# A nanobody against a SWIM-type domain-containing protein

The surface covered by the starting nanobody was a largely helical face of its target, a SWIM-type domain-containing protein, where nonpolar side chains lay among charged ones.

Target sequence: MSMNKISWKTRRKAYWLFKNGKVKKEIESPKRIHFTILNDTEDKQVMYDKNKDSWSCDCRYYALKLKDCSHILASKLFMEEEENAG

Starting binder: EVQLVESGGGLVQPGGSLRLSCAASGFTFSIAIMSWVRQAPGKGLEWVATIDAALGMEYYVDSVKGRFTISRDNAKKSLYLQMNSLRAEDTAVYYCARIRRLGGGPYDLDAISHRGQGTLVTVSS

Backbone model:
């Protein structure tokens, strides 16, 4: 089943979060990585499950749609850059 | 250790089709930026296509648009290039490449962090 196409607005917001230092890696364990996405009103929590290769977020968009929100995308950008920096 | 292994090259007639595969390991494939690049005999390296898995975006050099399709399978950690309507000028060694995000863009050859050994595609009568 094809995943839904990510909107331009969602990509733009994710890139802004990533470039402006809003993604913080909190905890990495053998099975999971946890990120906080800084927000003026309420920070969001993103989790990556290494075994399932799956992402989740506690934001309302993700809870309702089960699709990559800007918070998840920003965390992916952060992780990809960190992993491919060396 | 990052490993990229290309396969699927061969001899094909003009107008024919060929599907290249790249088996990837040693990194988180599902968020990676991956490219196909090629080197024709006696020429420099040329960018062909890029898929940015994290953003879900795909890019092609103008000369292959409408003929080539880049795709991926996260479960198999595999990258593909479907090549249709092949022409003699498509003859080259094709390489699977992993790309750094903080480069000059999806076509930037200087952003390649890892590259496989290549698979030869020959388009000839």
């Amino acid at each position: 089943m094809s995943m839904n196409k990510i909107s331009w607005k969602t990509r733009r917001k994710a890139y802004w979060l990533f470039k402006n230092g809003k993604v913080k890696k909190e905890i990495e364990s053998p099975k999971r990585i946890h990120f906080t996405i800084l927000n003026d009103t309420e920070d969001k929590q993103v989790m990556y499950d290494k075994n399932k290769d799956s992402w989740s977020c506690d934001c309302r968009y993700y809870a309702l749609k089960l699709k990559d929100c800007s918070h998840i995308l920003a965390s992916k950008l952060f992780m990809e850059e960190e992993e491919n920096a060396g | 250790e990052v490993q990229l292994v290309e396969s699927g090259g061969g001899l094909v007639q003009p107008g024919g089709s060929l599907r290249l595969s790249c088996a990837a390991s040693g990194f988180t494939f599902s968020i990676a930026i991956m490219s196909w690049v090629r080197q024709a005999p006696g020429k420099g390296l040329e960018w062909v296509a890029t898929i940015d898995a994290a953003l879900g975006m795909e890019y092609y050099v103008d000369s292959v648009k409408g003929r080539f399709t880049i795709s991926r399978d996260n479960a198999k950690k595999s990258l593909y290039l479907q090549m249709n309507s092949l022409r003699a000028e498509d003859t080259a060694v094709y390489y699977c490449a992993r790309i750094r995000r903080l480069g000059g863009g999806p076509y930037d050859l200087d952003a390649i962090s890892h590259r496989g050994q290549g698979t030869l595609v020959t388009v000839s009568s």

All structures and outcomes were computed rather than measured, with each change judged by its predicted effect on the interface. Numbering is sequential along each chain and follows no antibody scheme. Each round modified the baseline, the best design so far, and substitutions were kept only where stated.

## Round 1: I33L and G105I

Ile33 in CDR1 grazed target Glu80, while Gly105 in CDR3 had no consistent partner. The pair came out ahead in the prediction and was kept. Neither position gained contacts, leaving the improvement unexplained.

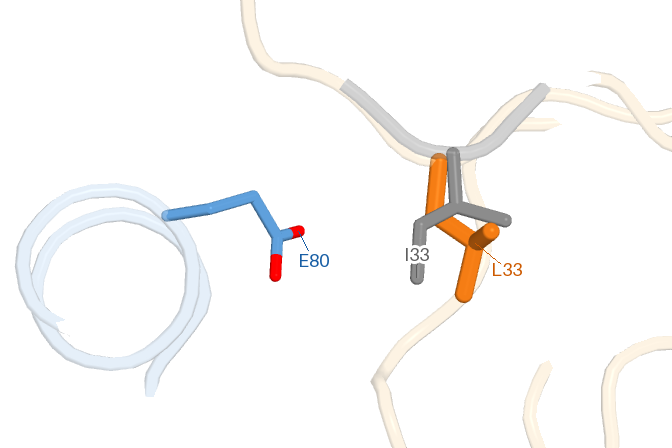
I33L beside target Glu80, with the old side chain gray, the new one orange and the target blue. Only one of the repeated predictions is pictured each time, with dashes for its possible hydrogen bonds; the text follows the consensus of the predictions, so the two can differ.

## Round 2: I99G and G104L

In CDR3, Ile99 hydrogen-bonded through its backbone to target Asn84, and Gly104 brushed target Tyr15. This variant finished ahead and became the baseline.

Gly99 preserved the bond, while Leu104 settled against target Trp8, Arg11, Arg12 and Tyr15. Aromatic rings and arginine's hydrocarbon stem suit leucine, which may have outweighed the loss of CDR2 backbone bonds to Arg11, though neither substitution was tested alone.

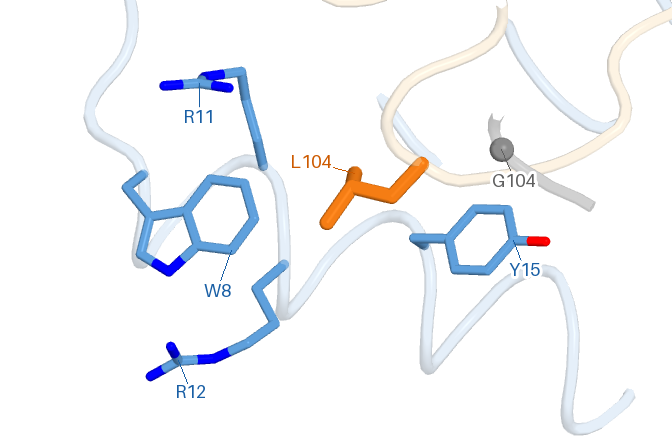
G104L with target Trp8, Arg11, Arg12 and Tyr15, the old binder overlaid on the new pose.

## Round 3: I105P and S113D

Binder Ile105 had no regular contact, and Ser113, also in CDR3, hydrogen-bonded to target Asn84. The prediction put the pair far behind, with no reliable placement. Proline may have distorted the loop, or aspartate may have been repelled by the acidic target helix.

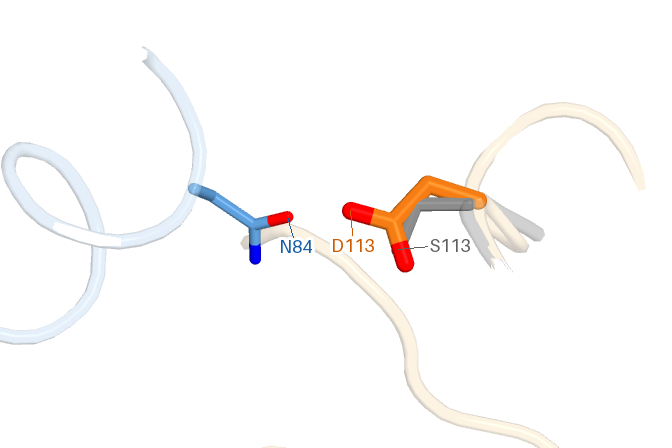
S113D near target Asn84, overlaid on the earlier pose.

## Round 4: L104M

Binder Leu104 lay against target Trp8, Arg11, Arg12 and Tyr15. Methionine came out about level with the baseline. It covered the same residues, suggesting that this patch accepted either hydrophobic shape.

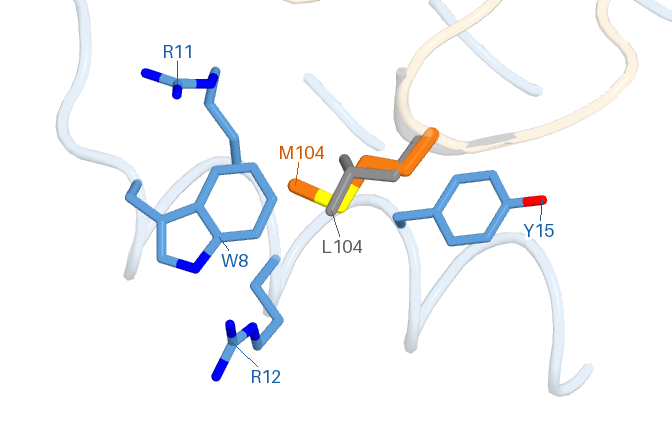
L104M among target Trp8, Arg11, Arg12 and Tyr15.

## Round 5: L102V and S113Y

In CDR3, Leu102 skimmed target Tyr15 and Ser113 bonded to target Asn84. Together the substitutions fell behind. Val102 lost touch, while Tyr113 kept the bond and leaned on Asn84. Binder Gly99 lost its own bond there, perhaps displaced by the ring.

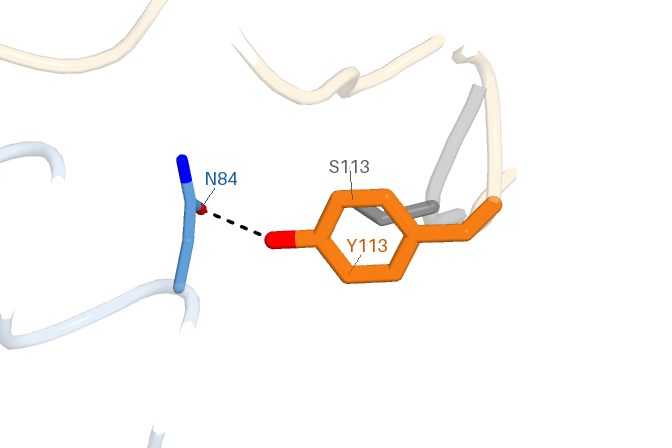
S113Y beside target Asn84.

## Round 6: L55V and G103R

Leu55 in CDR2 nestled against target Arg11, Leu73 and Leu77; Gly103 in CDR3 just reached target Tyr15. The variant came out far behind and could not be placed confidently. Valine may have been too short for the nonpolar patch, or arginine unwelcome near the target's own arginines.

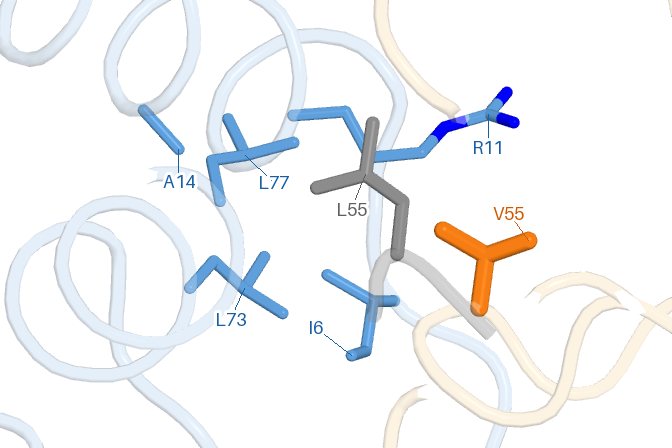
L55V with target Ile6, Arg11, Ala14, Leu73 and Leu77.

## Round 7: G99L

Binder Gly99 held target Asn84 by a backbone hydrogen bond. The prediction was essentially unchanged. Leucine made the same bond, which needs no particular side chain and probably explains the tolerance.

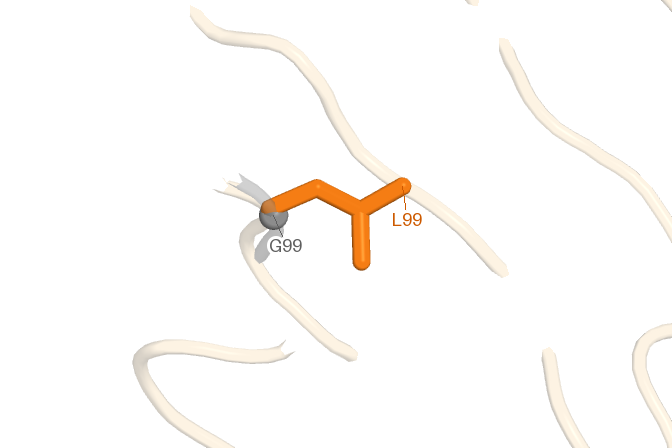
G99L, with no target residue close enough to draw.

## Round 8: I31Y and G99N

Ile31 in CDR1 fitted against target Trp55, Lys76, Met79 and Glu80, while binder Gly99 bonded to target Asn84. This pair trailed the baseline.

Tyr31 no longer reached Lys76, and Asn99 only grazed Asn84. Binder Ser30 and Ser113 also lost hydrogen bonds, so the bulky ring may have shifted the interface.

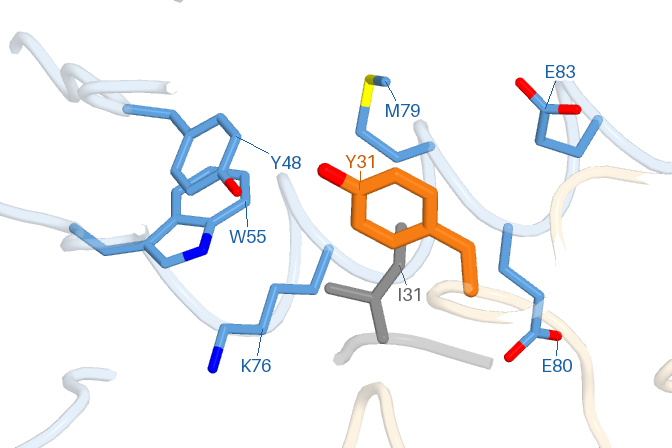
I31Y amid target Trp55, Lys76, Met79 and Glu80.

## Round 9: F27N and A54Y

Phe27 in CDR1 lightly touched target Glu83, and Ala54 in CDR2 rested on target Lys76. The design landed far behind, its pose uncertain. Tyrosine may not have fitted alanine's space, or removing phenylalanine may have unsettled CDR1.

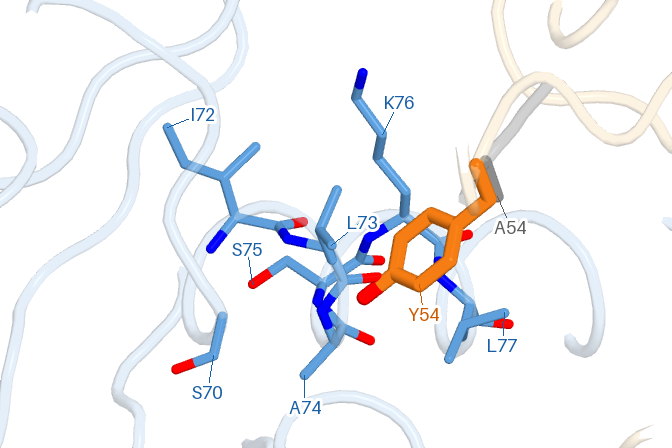
A54Y overlaid on the earlier pose, near target Leu73, Lys76 and Leu77.

## Round 10: Y59V and G99N

Tyr59 in CDR2 brushed target Arg11, and binder Gly99 bonded to target Asn84. The result roughly tied with the baseline. Val59 made no lasting contact, CDR2 regained backbone bonds to Arg11, and Asn99 retained the Asn84 bond. This tolerance makes I31Y the likelier cause of the setback in round 8.

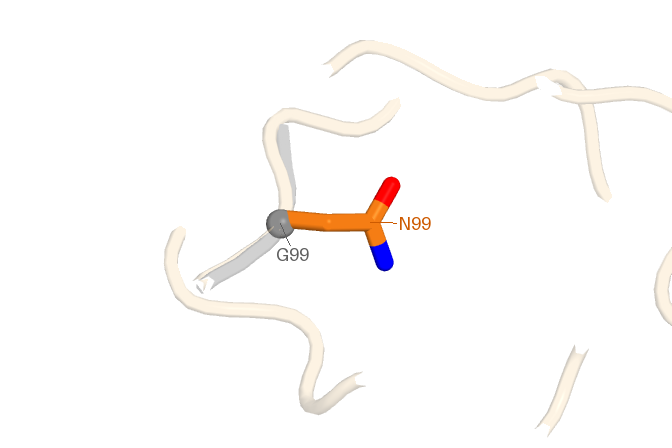
G99N, with no target residue within drawing range.

## Round 11: E58I

Glu58 in CDR2 made only glancing contact with target Lys5. Isoleucine came out ahead and was carried forward.

Ile58 lay against target Met1 and Met3 and formed a backbone-to-backbone hydrogen bond with Met1. Binder Gly56 paired likewise with Met3, which binder Ile51 also contacted. Being nonpolar and inclined to an extended backbone, isoleucine probably helped the target's N-terminal tail lie along CDR2.

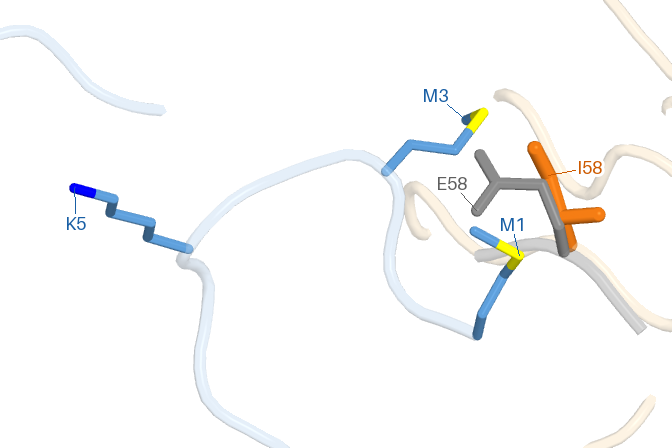
E58I with target Met1, Met3 and Lys5.

## Round 12: G56R

The backbone of binder Gly56 bonded to target Met3 and Arg11. Arginine put the design behind. It gained a salt bridge to target Asp68 and contacts with target Asn4 and Ile6, but the backbone pairing with Met1 and Met3 disappeared. That pairing apparently mattered more than the added side-chain contacts.

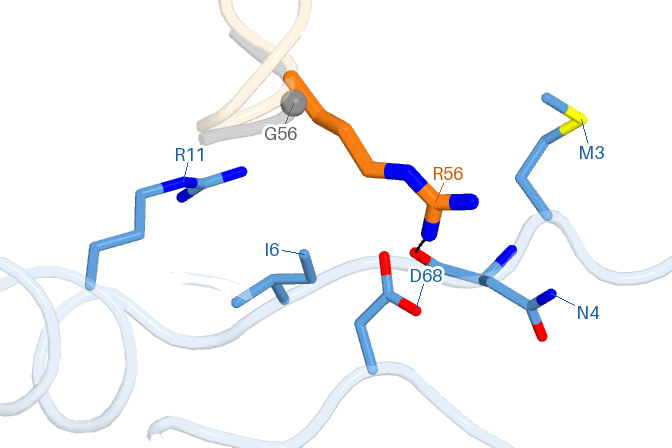
G56R among target Met3, Asn4, Ile6, Arg11 and Asp68.

## Round 13: R98L

Arg98 in CDR3 formed a salt bridge with target Glu83. On its own, this substitution fell far behind. Leucine, unable to pair with a charge, merely grazed target Asn84. CDR2 also lost contacts with target Met3, suggesting that the bridge helped position the whole binder.

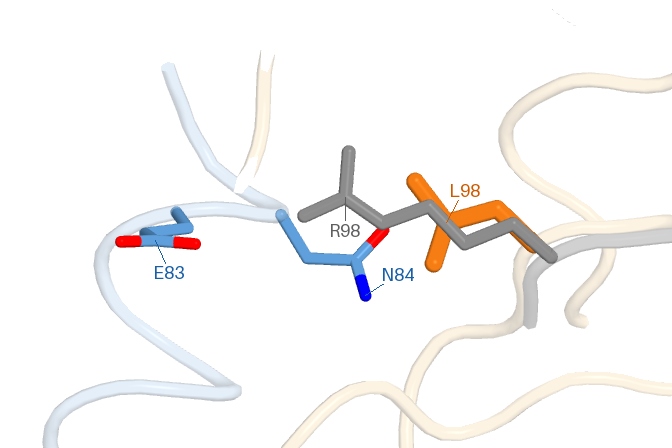
R98L beside target Glu83 and Asn84.

## Round 14: A54E

Binder Ala54 sat against target Lys76 and Leu77. Glutamate came out far behind, and no dependable pose emerged. Despite the nearby lysine, the site probably lacked room for a large side chain, consistent with round 9, and target Glu80 may have added repulsion.

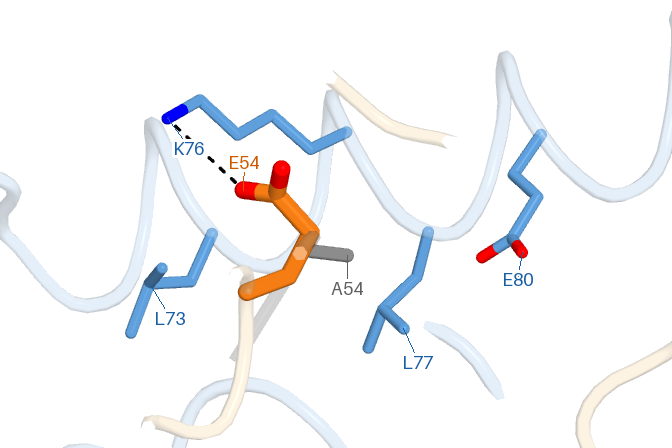
A54E with target Leu73, Lys76, Leu77 and Glu80.

## Round 15: M57E and G103S

Met57 in CDR2 spanned target Met1, Ser2, Trp8 and Arg11; binder Gly103 skimmed target Tyr15. The prediction left this pair far behind. Ser103 still skimmed Tyr15, while Glu57 kept only Arg11, now with a salt bridge. The charge pair probably could not replace methionine's broad packing.

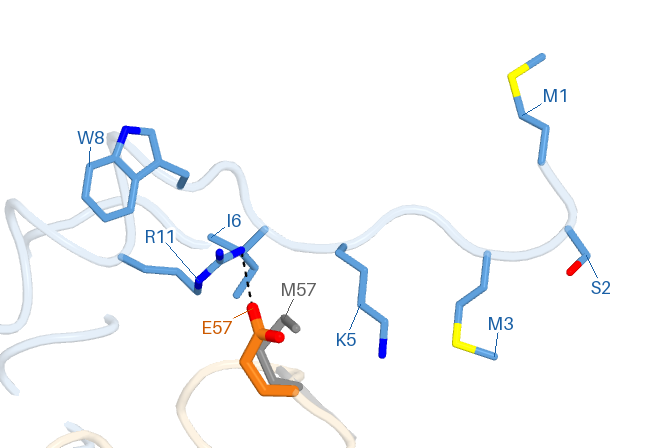
M57E near target Met1, Ser2, Trp8 and Arg11.

## Round 16: S30T and M57Q

Ser30 in CDR1 hydrogen-bonded to target Asp53, and binder Met57 contacted both the target's tail and the adjoining helix. The variant finished behind. Thr30 lost the bond, and Gln57 lay against only target Asn4 and Arg11. Either the missing bond or the reduced packing could account for this.

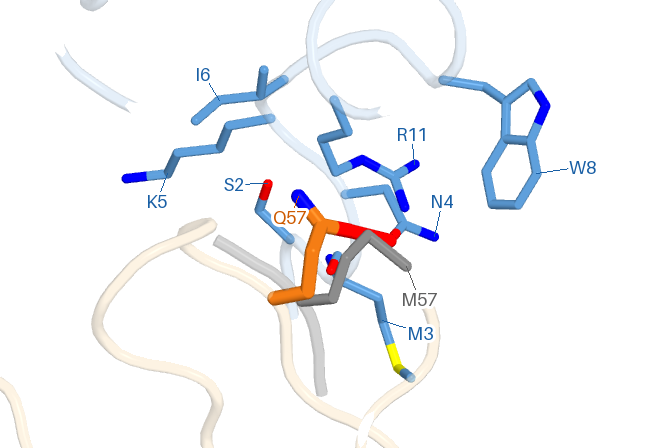
M57Q near target Ser2, Asn4, Trp8 and Arg11.

## Round 17: G56Q and M57G

Binder Gly56 bonded to target Met3 and Arg11, while its neighbor Met57 covered target Met1, Ser2, Trp8 and Arg11. These substitutions came out behind. Gln56 reached target Ile6 and Asp68, but Gly57 scarcely met Arg11. As with G56R, backbone pairing with the tail vanished, a likely cost.

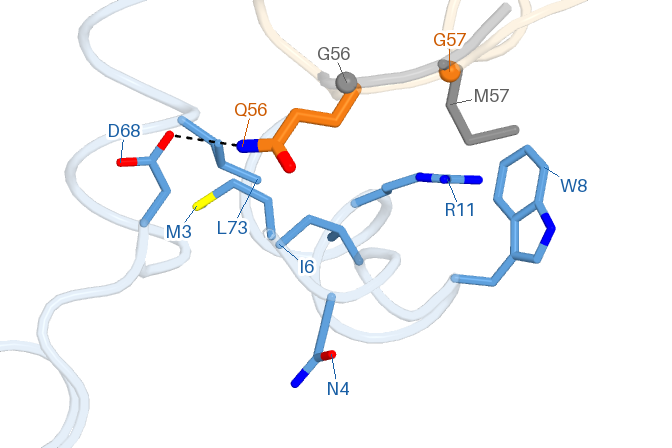
G56Q and M57G with target Met3, Ile6, Trp8, Arg11 and Asp68.

## Round 18: F27Q and R101A

Binder Phe27 grazed target Glu83, while Arg101 in CDR3 lay across target Leu77 and formed a salt bridge with target Glu80. The pair dropped far behind, without a trustworthy pose. Alanine lacks arginine's reach and charge, a plausible cause, although both variants that replaced Phe27 fared very poorly.

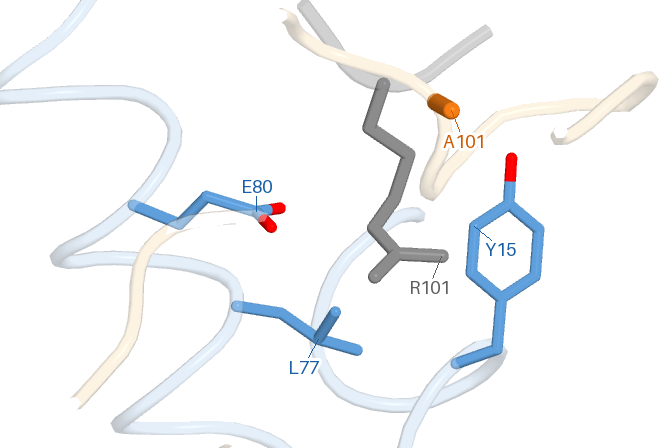
R101A overlaid on the earlier pose, with target Tyr15, Leu77 and Glu80.

## Round 19: T28A and R98K

Thr28 in CDR1 touched target Met79 and hydrogen-bonded to target Glu83, the salt-bridge partner of binder Arg98. The prediction placed the variant behind. Lys98 preserved the bridge and Ala28 a backbone bond, but threonine's side-chain bond and Met79 contact were gone. Binder Ser30 and Ile31 also lost contacts, suggesting a loosened CDR1.

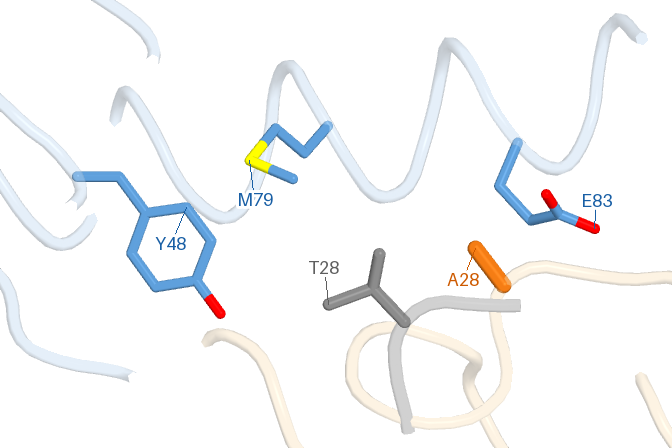
T28A beside target Tyr48, Met79 and Glu83.

## The final design

The best design came from round 11 and carried I33L, E58I, I99G, G104L and G105I. It came out far ahead of the start, with a confidently predicted interface.

Final binder: EVQLVESGGGLVQPGGSLRLSCAASGFTFSIALMSWVRQAPGKGLEWVATIDAALGMIYYVDSVKGRFTISRDNAKKSLYLQMNSLRAEDTAVYYCARGRRLGLIPYDLDAISHRGQGTLVTVSS

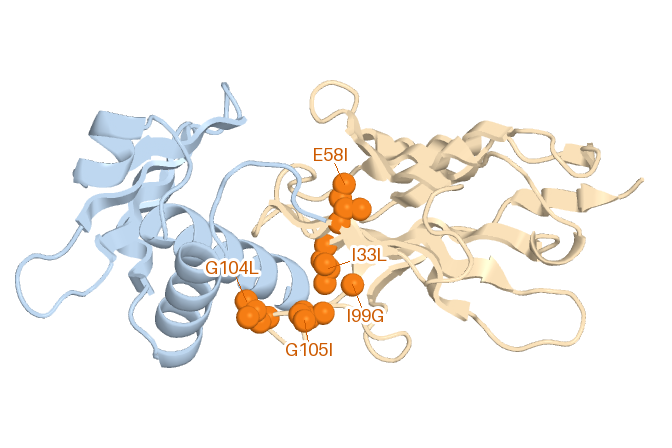
The final complex, with the target pale blue, the binder pale orange and side chains changed from the start as orange spheres.

## What this target wants from a binder

Along the target's acidic helix, the predictions favored positive side chains: binder Arg98 facing Glu83 and, less cleanly tested, Arg101 facing Glu80. They also favored the binder's small hydrogen-bonding Thr28, Ser30 and Ser113, along with aliphatic Ile31.

In CDR2, they favored small residues at 54 and 56, leucine at 55 against the target's leucines, and hydrophobic side chains at 57 and 58 along its tail. In CDR3, leucine or methionine at 104 suited target Trp8 and Tyr15, while position 99 bonded through its backbone and tolerated several residues.

The predictions argued against removing the binder's salt-bridging arginines, adding bulk at 31, 54 or 56, and trading CDR2's packing and backbone pairing for a new salt bridge.